# Side-chain substitutions in a minibinder against a Planctomycetota LEA type 2 family protein

A hydrophobic site spread over strands, helices and loops poses a problem of fit: a binder must cover nonpolar side chains without crowding them, while accommodating the charged groups at the margins. Such a site was examined here on a LEA type 2 family protein from Planctomycetota, possibly a single domain of it, using a 77-residue helical minibinder. All structures and changes in binding were predicted by computation, and none was measured experimentally.

Target sequence: MNCPAGLRVAVVAAGAAVWLSSLTGCAALQKPTAEIVGMTVQNVALDQATMLFNVKVDNPYGVPLPLGTLDYALSSQGRRFLSGTATDLGAVPAGASKTLDVPVRLSYLELMNAVKDVRPGSTVPYQADLGLSMDLPWMGTHRVPMSRDGQLTVPTTSSLLDRLRGLAR

Starting binder: NSEAKLEKQMEDFVVKAAKEMLKLARLLFPGSDEELEEKAIFLAMIFYMFLKAFVNFFRTAFGSDEEAEEAEKKLNQ

Modelled complex:
């Protein structure tokens, strides 16, 4: 049951078919995890903003977890308005945790264009993409893609909405 | 609590970005200040919802286990 939500696939090209099956199966209770535990604003400019997500990675395995490169994007209606790449992530030692700073860029114009036809109370489609690229000494670089499509409904009330209206004064 | 802290940080970021989006909109589009402010606020609300969806996707893709394990056990019967 602990199947990956979406398409988590770790491919080890040196393995036999048995190894590949094991890696694609639902690893039960001891899998690597990552969680966004915070964020900081790096820069806010006229046309874009950048921020750093603070990502805590936990490696329960008895071997180091190579992270390499993480890439990510968020799109709506064919427009990528949020994206980034974190490189030189190194590895998380066996049985350890490591916190990474993951840079993310927001393009205001791409966001405006992505949702220009959205009305209050309607839904907004989105596509989220992640890719983890690992440089394995014996097999070269392997990228594991993950994605999700979904829809969001914009709420008509919230504490954030009240804050935004207060600042517009 | 770390989740509440993250949500506040996201809201703070969205407010900062909304101010810049409004400035950009005033440079690029015709309209009264009030009309452009309403549009910027709506855009900021949409952006916040996208940001929450991305955070949730990241959590499920890389597994914050607490919620995933509970949902899994319910499905596992």
């Amino acid at each position: 049951m602990n199947c990956p939500a979406g398409l988590r696939v770790a491919v080890v090209a040196a393995g036999a078919a048995v190894w590949l099956s094991s890696l694609t199966g639902c690893a039960a209770l001891q899998k690597p995890t990552a969680e966004i535990v915070g964020m900081t604003v790096q820069n806010v400019a006229l046309d874009q903003a950048t921020m750093l997500f603070n990502v805590k990675v936990d490696n329960p395995y008895g071997v180091p977890l190579p992270l390499g490169t993480l890439d990510y994007a968020l799109s709506s209606q064919g427009r990528r308005f949020l994206s980034g790449t974190a490189t030189d992530l190194g590895a998380v030692p066996a049985g350890a945790s490591k916190t990474l700073d993951v840079p993310v860029r927001l393009s205001y114009l791409e966001l405006m264009n992505a949702v220009k036809d959205v009305r209050p109370g309607s839904t907004v489609p989105y596509q989220a993409d992640l890719g983890l690229s690992m440089d394995l000494p014996w097999m070269g670089t392997h990228r594991v893609p993950m994605s999700r499509d979904g829809q969001l409904t914009v709420p008509t009330t919230s504490s954030l909405l009240d804050r935004l209206r207060g600042l517009a004064r | 609590n770390s989740e509440a802290k993250l949500e506040k940080q996201m809201e703070d970021f969205v407010v900062k970005a909304a101010k810049e989006m409004l400035k950009l909109a005033r440079l690029l589009f015709p309209g009264s200040d009030e009309e452009l402010e309403e549009k910027a606020i709506f855009l900021a609300m949409i952006f916040y919802m996208f940001l929450k969806a991305f955070v949730n996707f990241f959590r499920t893709a890389f597994g914050s286990d607490e919620e995933a394990e509970e949902a899994e056990k319910k499905l596992n019967q």

Each variant was built on the running best and compared with it.

## A44L

Ala44, in the binder's second helix, lay against the target's Leu164. Predicted binding weakened relative to the starting design. The leucine made only marginal contact with Leu164, and the binder's first helix lost contacts with the target's Tyr108 and Met112, suggesting that the extra bulk shifted the helices.

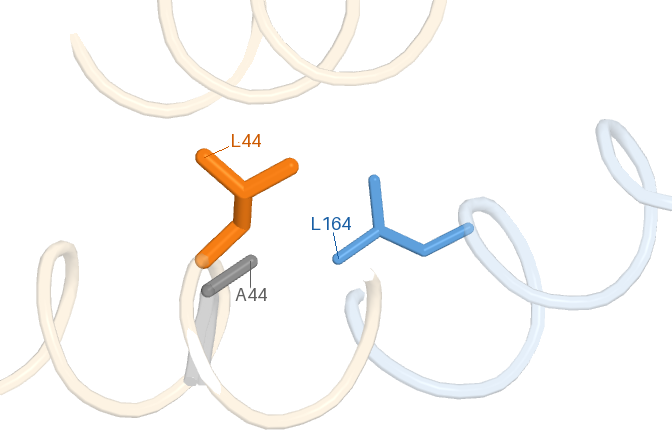
A44L is shown beside the target's Leu164, with the old side chain in gray, the new one in orange and target residues in blue. In every panel, a dashed line is a polar contact in that particular model; the discussion ignores those that don't recur across predictions.

## E20K/G63R

Glu20, in the first helix, rested on the target's Val44, Ala45 and Tyr108, while Gly63, in a loop, grazed its Lys31, Thr33 and Ala34. Put simply, the pair was predicted to make the binder hold more tightly, and it became the running best. Lys20 kept the same partners, and Arg63 only brushed Lys31. These contacts did not explain the gain, which could not be assigned to either substitution.

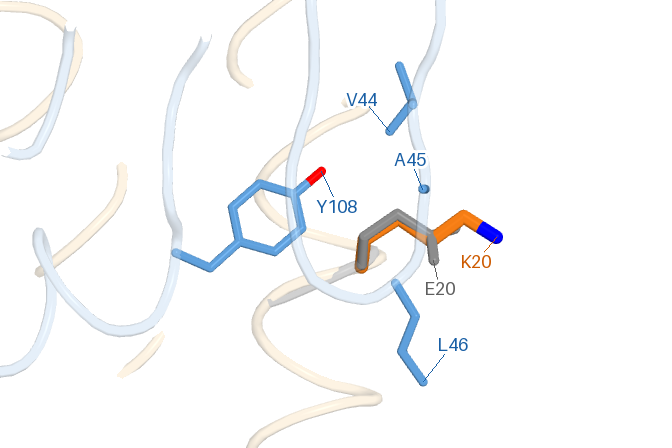
E20K is shown with the target's Val44, Ala45, Leu46 and Tyr108.

## R26Y

Arg26, in the first helix, had no consistent contact with the target. With tyrosine in its place, the binder was expected to bind worse. Tyr26 found no partner either, but the binder's Glu37 lost a hydrogen bond to the backbone of the target's Ala168, so the effect was probably indirect.

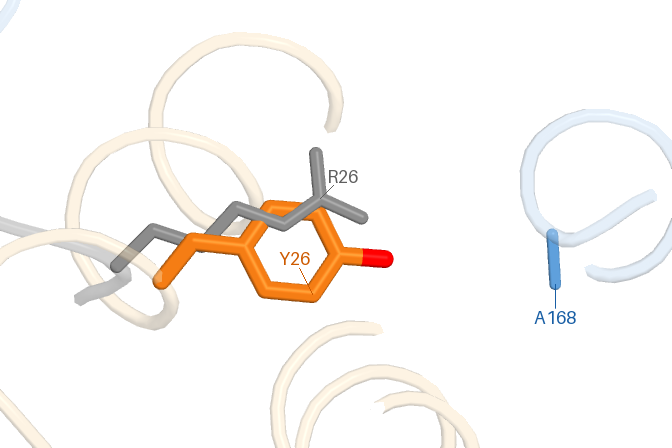
R26Y is shown with the target's Ala168.

## K20L/R59M

Lys20 lay on the target's Val44, Ala45 and Tyr108, and Arg59, in the second helix, touched its Glu35. Computed binding fell sharply relative to the running best. Leu20 no longer reached Tyr108, while Met59 kept Glu35 and added Ile36. The shorter reach at position 20 or the loss of positive charge beside Glu35 could have been responsible.

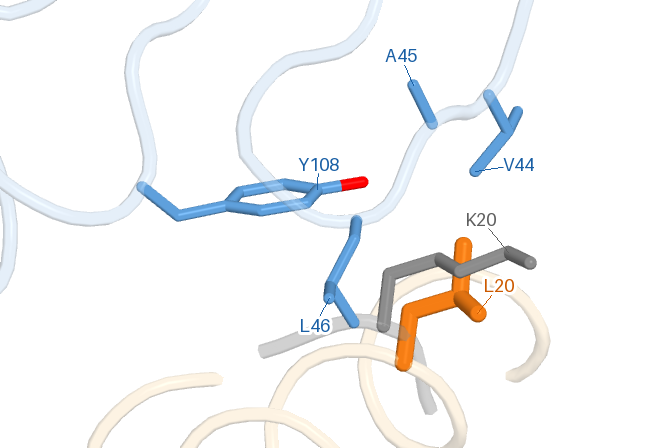
K20L is shown with the target's Val44, Ala45, Leu46 and Tyr108.

## L43I/L51S

In the second helix, Leu43 met the target's Leu111 and Met112, whereas Leu51 only skirted its Phe53 and Leu82. The modelled variant held the target about as before and was not retained. Ile43 preserved both contacts and added Val115, and Ser51 had no stable partner. Apparently the first position accepted another branched hydrophobe and the second contributed little.

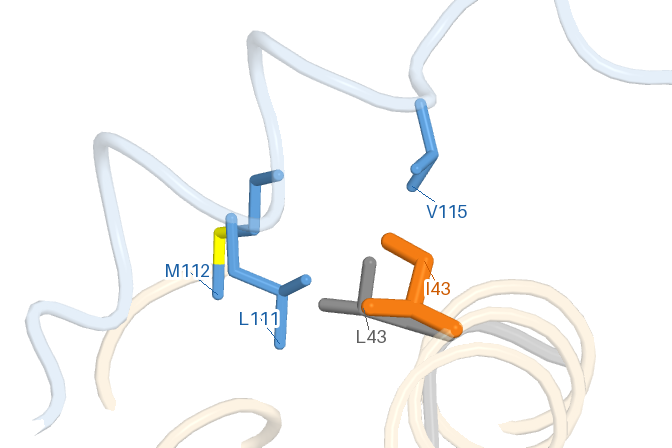
L43I is shown with the target's Leu111, Met112 and Val115.

## F42N

Phe42, in the second helix, covered the target's Val118, Arg119, Pro120 and Val154. With asparagine there, the binder was expected to bind much the same, and the running best stood. Asn42 touched Pro120 and hydrogen-bonded to the backbone of Val118, which may have offset the lost aromatic packing.

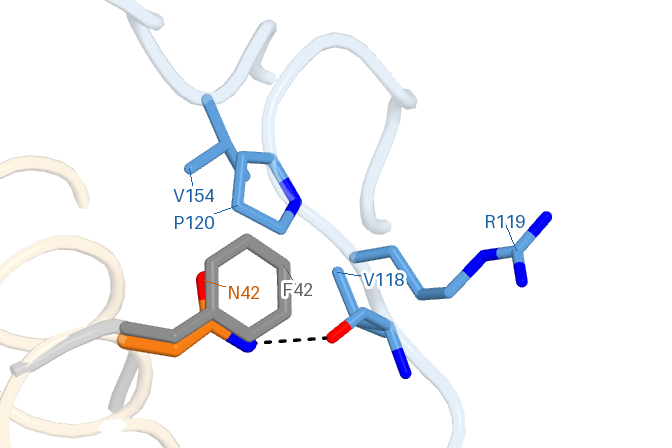
F42N is shown with the target's Val118, Arg119, Pro120 and Val154.

## E11Q

Glu11, in the first helix, leaned on the target's Leu160. Predicted binding was essentially unchanged, and the substitution was dropped. The similarly shaped glutamine kept this contact, implying that the charge mattered little, although Glu11 had formed a salt bridge with the target's Arg163 in the starting model.

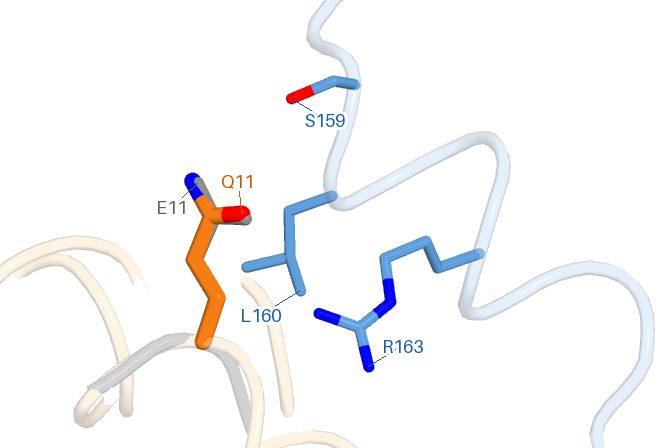
E11Q is shown with the target's Ser159, Leu160 and Arg163.

## L24S/F62Q

Leu24, in the first helix, contacted the target's Leu46, Tyr108 and Leu109. The binder's loop residue Phe62 lay on the target's Thr33, Ala34 and Met146 and made a backbone hydrogen bond to Lys31. Together, the substitutions were predicted to loosen the binder's hold. Ser24 only hydrogen-bonded to the backbone of Leu46, and Gln62 retained only Thr33. Lost nonpolar packing was the likely cost, though its division between the positions was unknown.

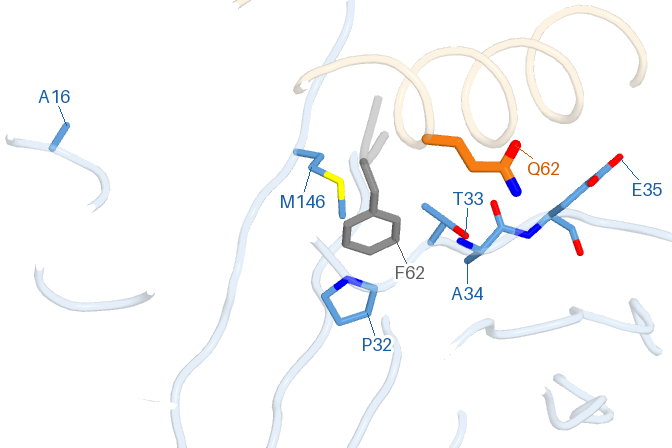
F62Q is shown with the target's Ala16, Pro32, Thr33, Ala34, Glu35 and Met146.

## F13L

Phe13, in the first helix, sat among the target's Met39, Val41, Ala49 and Met51. With leucine in place, the binder was expected to bind better, and this became the running best. Leu13 gave up Ala49, but the binder's Lys16, Ala17 and Lys23 gained contacts with the target's Val44, Tyr108 and Leu46, respectively. The smaller hydrophobe may have let the helix settle closer.

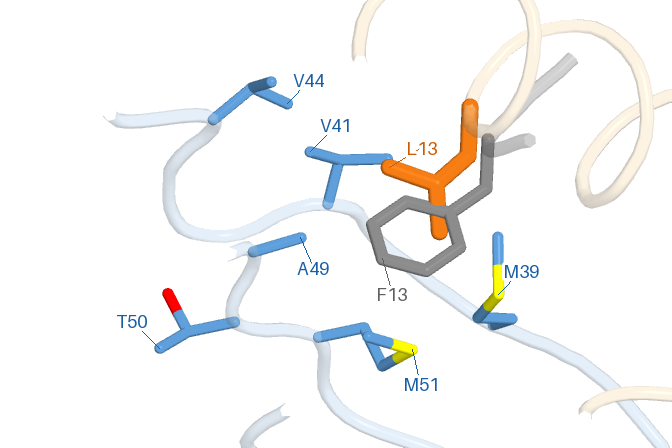
F13L is shown with the target's Met39, Val41, Val44, Ala49, Thr50 and Met51.

## F57I/E72K

Phe57, in the second helix, spanned the target's Ala128, Asp129, Leu130, Met146 and Arg148. Glu72, in the third, touched the target's Gly150 and hydrogen-bonded to Tyr126 and the Gln151 backbone. Computed binding stayed roughly level with the running best, which was kept. Ile57 retained only Ala128 and Leu130, and Lys72 bonded instead to the Asp149 backbone. The original contacts may have been dispensable, or the effects may have cancelled.

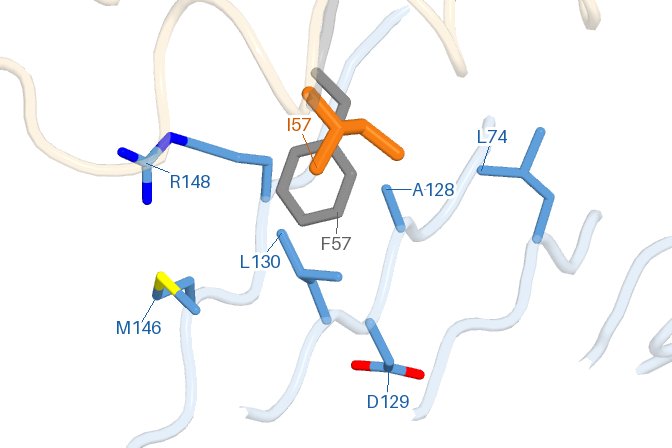
F57I is shown with the target's Leu74, Ala128, Asp129, Leu130, Met146 and Arg148.

## M21K

Met21, in the first helix, rested on the target's Tyr108. Lysine was predicted to make the binder grip less tightly. It kept Tyr108 and hydrogen-bonded to the target's Leu46 backbone, but the neighbouring Lys20 lost its hold on Ala45 and Tyr108. A charge so far into this nonpolar patch probably disturbed the packing.

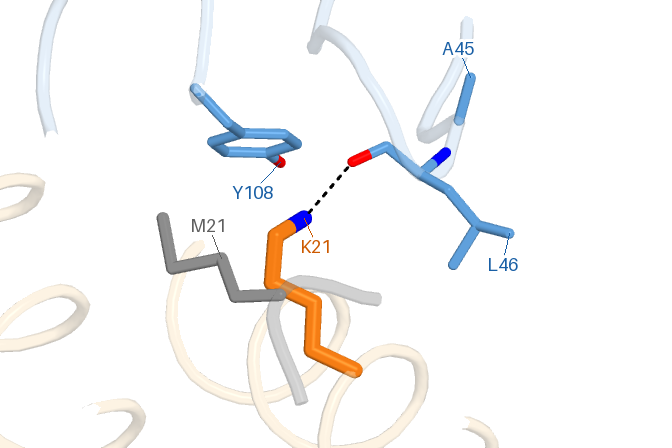
M21K is shown with the target's Ala45, Leu46 and Tyr108.

## F42Q

Phe42 still lay across the target's Val118, Arg119, Pro120 and Val154. With glutamine substituted, expected binding was about the same, so phenylalanine stayed. Like asparagine, Gln42 touched Pro120 and bonded to the Val118 backbone, again suggesting that an amide could stand in for the ring.

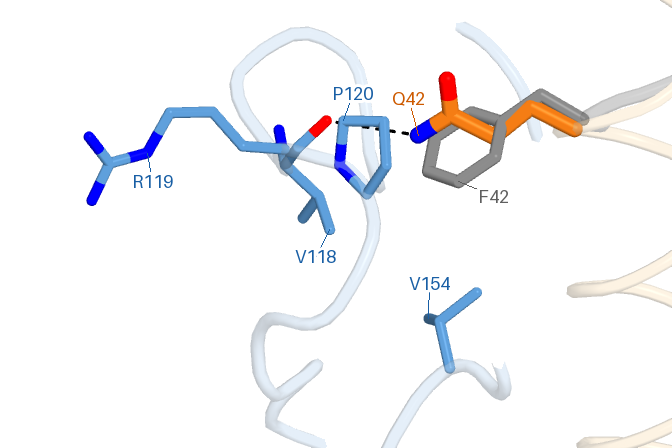
F42Q is shown with the target's Val118, Arg119, Pro120 and Val154.

## F47L

Phe47, in the second helix, contacted the target's Ala49 and Leu106. Predicted binding hardly moved, and the running best remained. Leu47 kept Leu106 and exchanged Ala49 for Leu111, so nonpolar contact seemed to suffice without a ring.

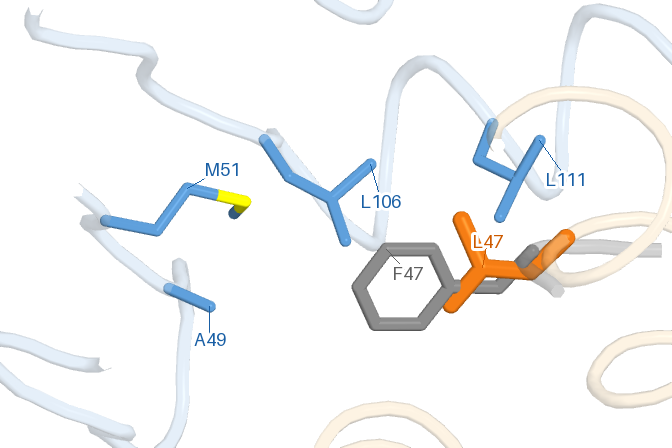
F47L is shown with the target's Ala49, Met51, Leu106 and Leu111.

## M10F/F58L

Met10, in the first helix, touched the target's Met39, and Phe58, in the second, met its Ile36, Val55 and Leu130. The modelled variant held the target more tightly and became the running best. Phe10 kept Met39 and reached the target's Phe53, while Leu58 retained only Ile36. Redistributing bulk may have improved the fit along the strands, but neither substitution was tested alone.

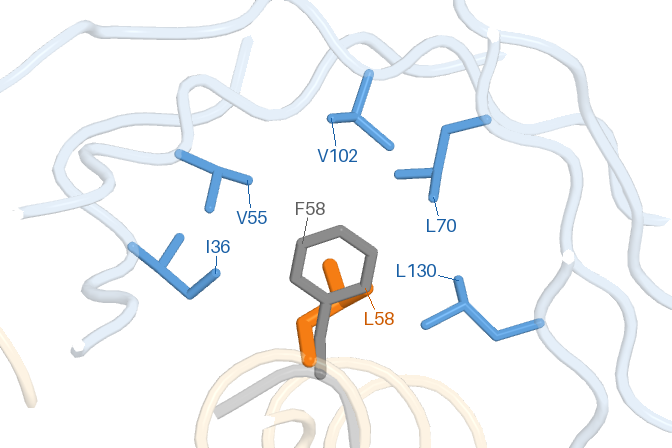
F58L is shown with the target's Ile36, Val55, Leu70, Val102 and Leu130.

## K20E/R63A

Lys20 now lay along the target's Val44, Ala45, Leu46 and Tyr108, and Arg63 made a backbone hydrogen bond to its Arg148. With both replaced, the binder was expected to bind far worse. Glu20 missed Tyr108, Ala63 only grazed the target's Lys31, and the backbone bonds from the binder's positions 60 and 63 to Arg148 disappeared. Glutamate had reached Tyr108 in the starting design, so length alone was an unlikely explanation, and either position could have contributed.

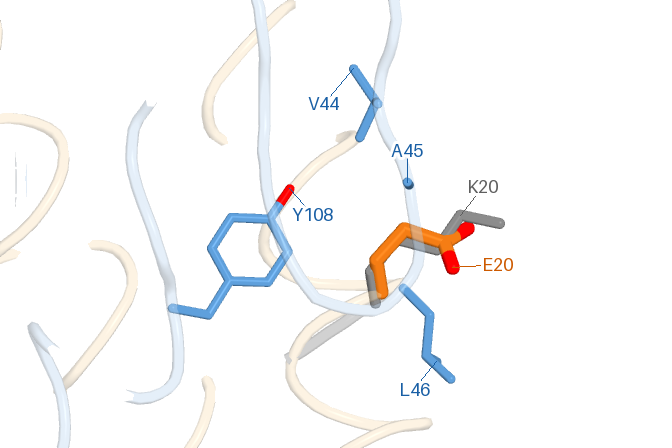
K20E is shown with the target's Val44, Ala45, Leu46 and Tyr108.

## The resulting design

The best design overall carried M10F/F13L/E20K/F58L/G63R. It was predicted to bind far better than the starting design, with a confidently modelled interface.

Final binder: NSEAKLEKQFEDLVVKAAKKMLKLARLLFPGSDEELEEKAIFLAMIFYMFLKAFVNFLRTAFRSDEEAEEAEKKLNQ

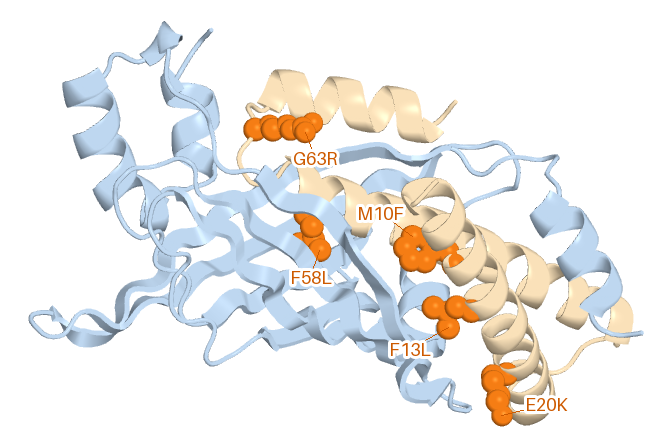
The final complex is shown with the target in pale blue, the binder in pale orange and the side chains that differ from the start as orange spheres.

## What the predictions favor

The predictions favored a nonpolar interface with carefully sized side chains. On the binder, leucine was preferred to phenylalanine at 13, and Phe10 with Leu58 suited the target's strands around Ile36, Met39 and Phe53. Lys20, Met21 and Leu24 covered the target's Tyr108 region, and Lys20 with Arg63 was favored as a pair. The binder's Met45, Ile46, Phe50 and Phe54 also made extensive hydrophobic contact, although they were never varied.

Binder position 42 tolerated amides, 11 did without its charge, and 43 and 47 accepted other hydrophobes. The predictions argued against leucine in place of the small Ala44, lysine at 21, tyrosine at 26, and polar residues at both 24 and 62. They weighed most heavily against replacing Lys20 together with either Arg59 or Arg63.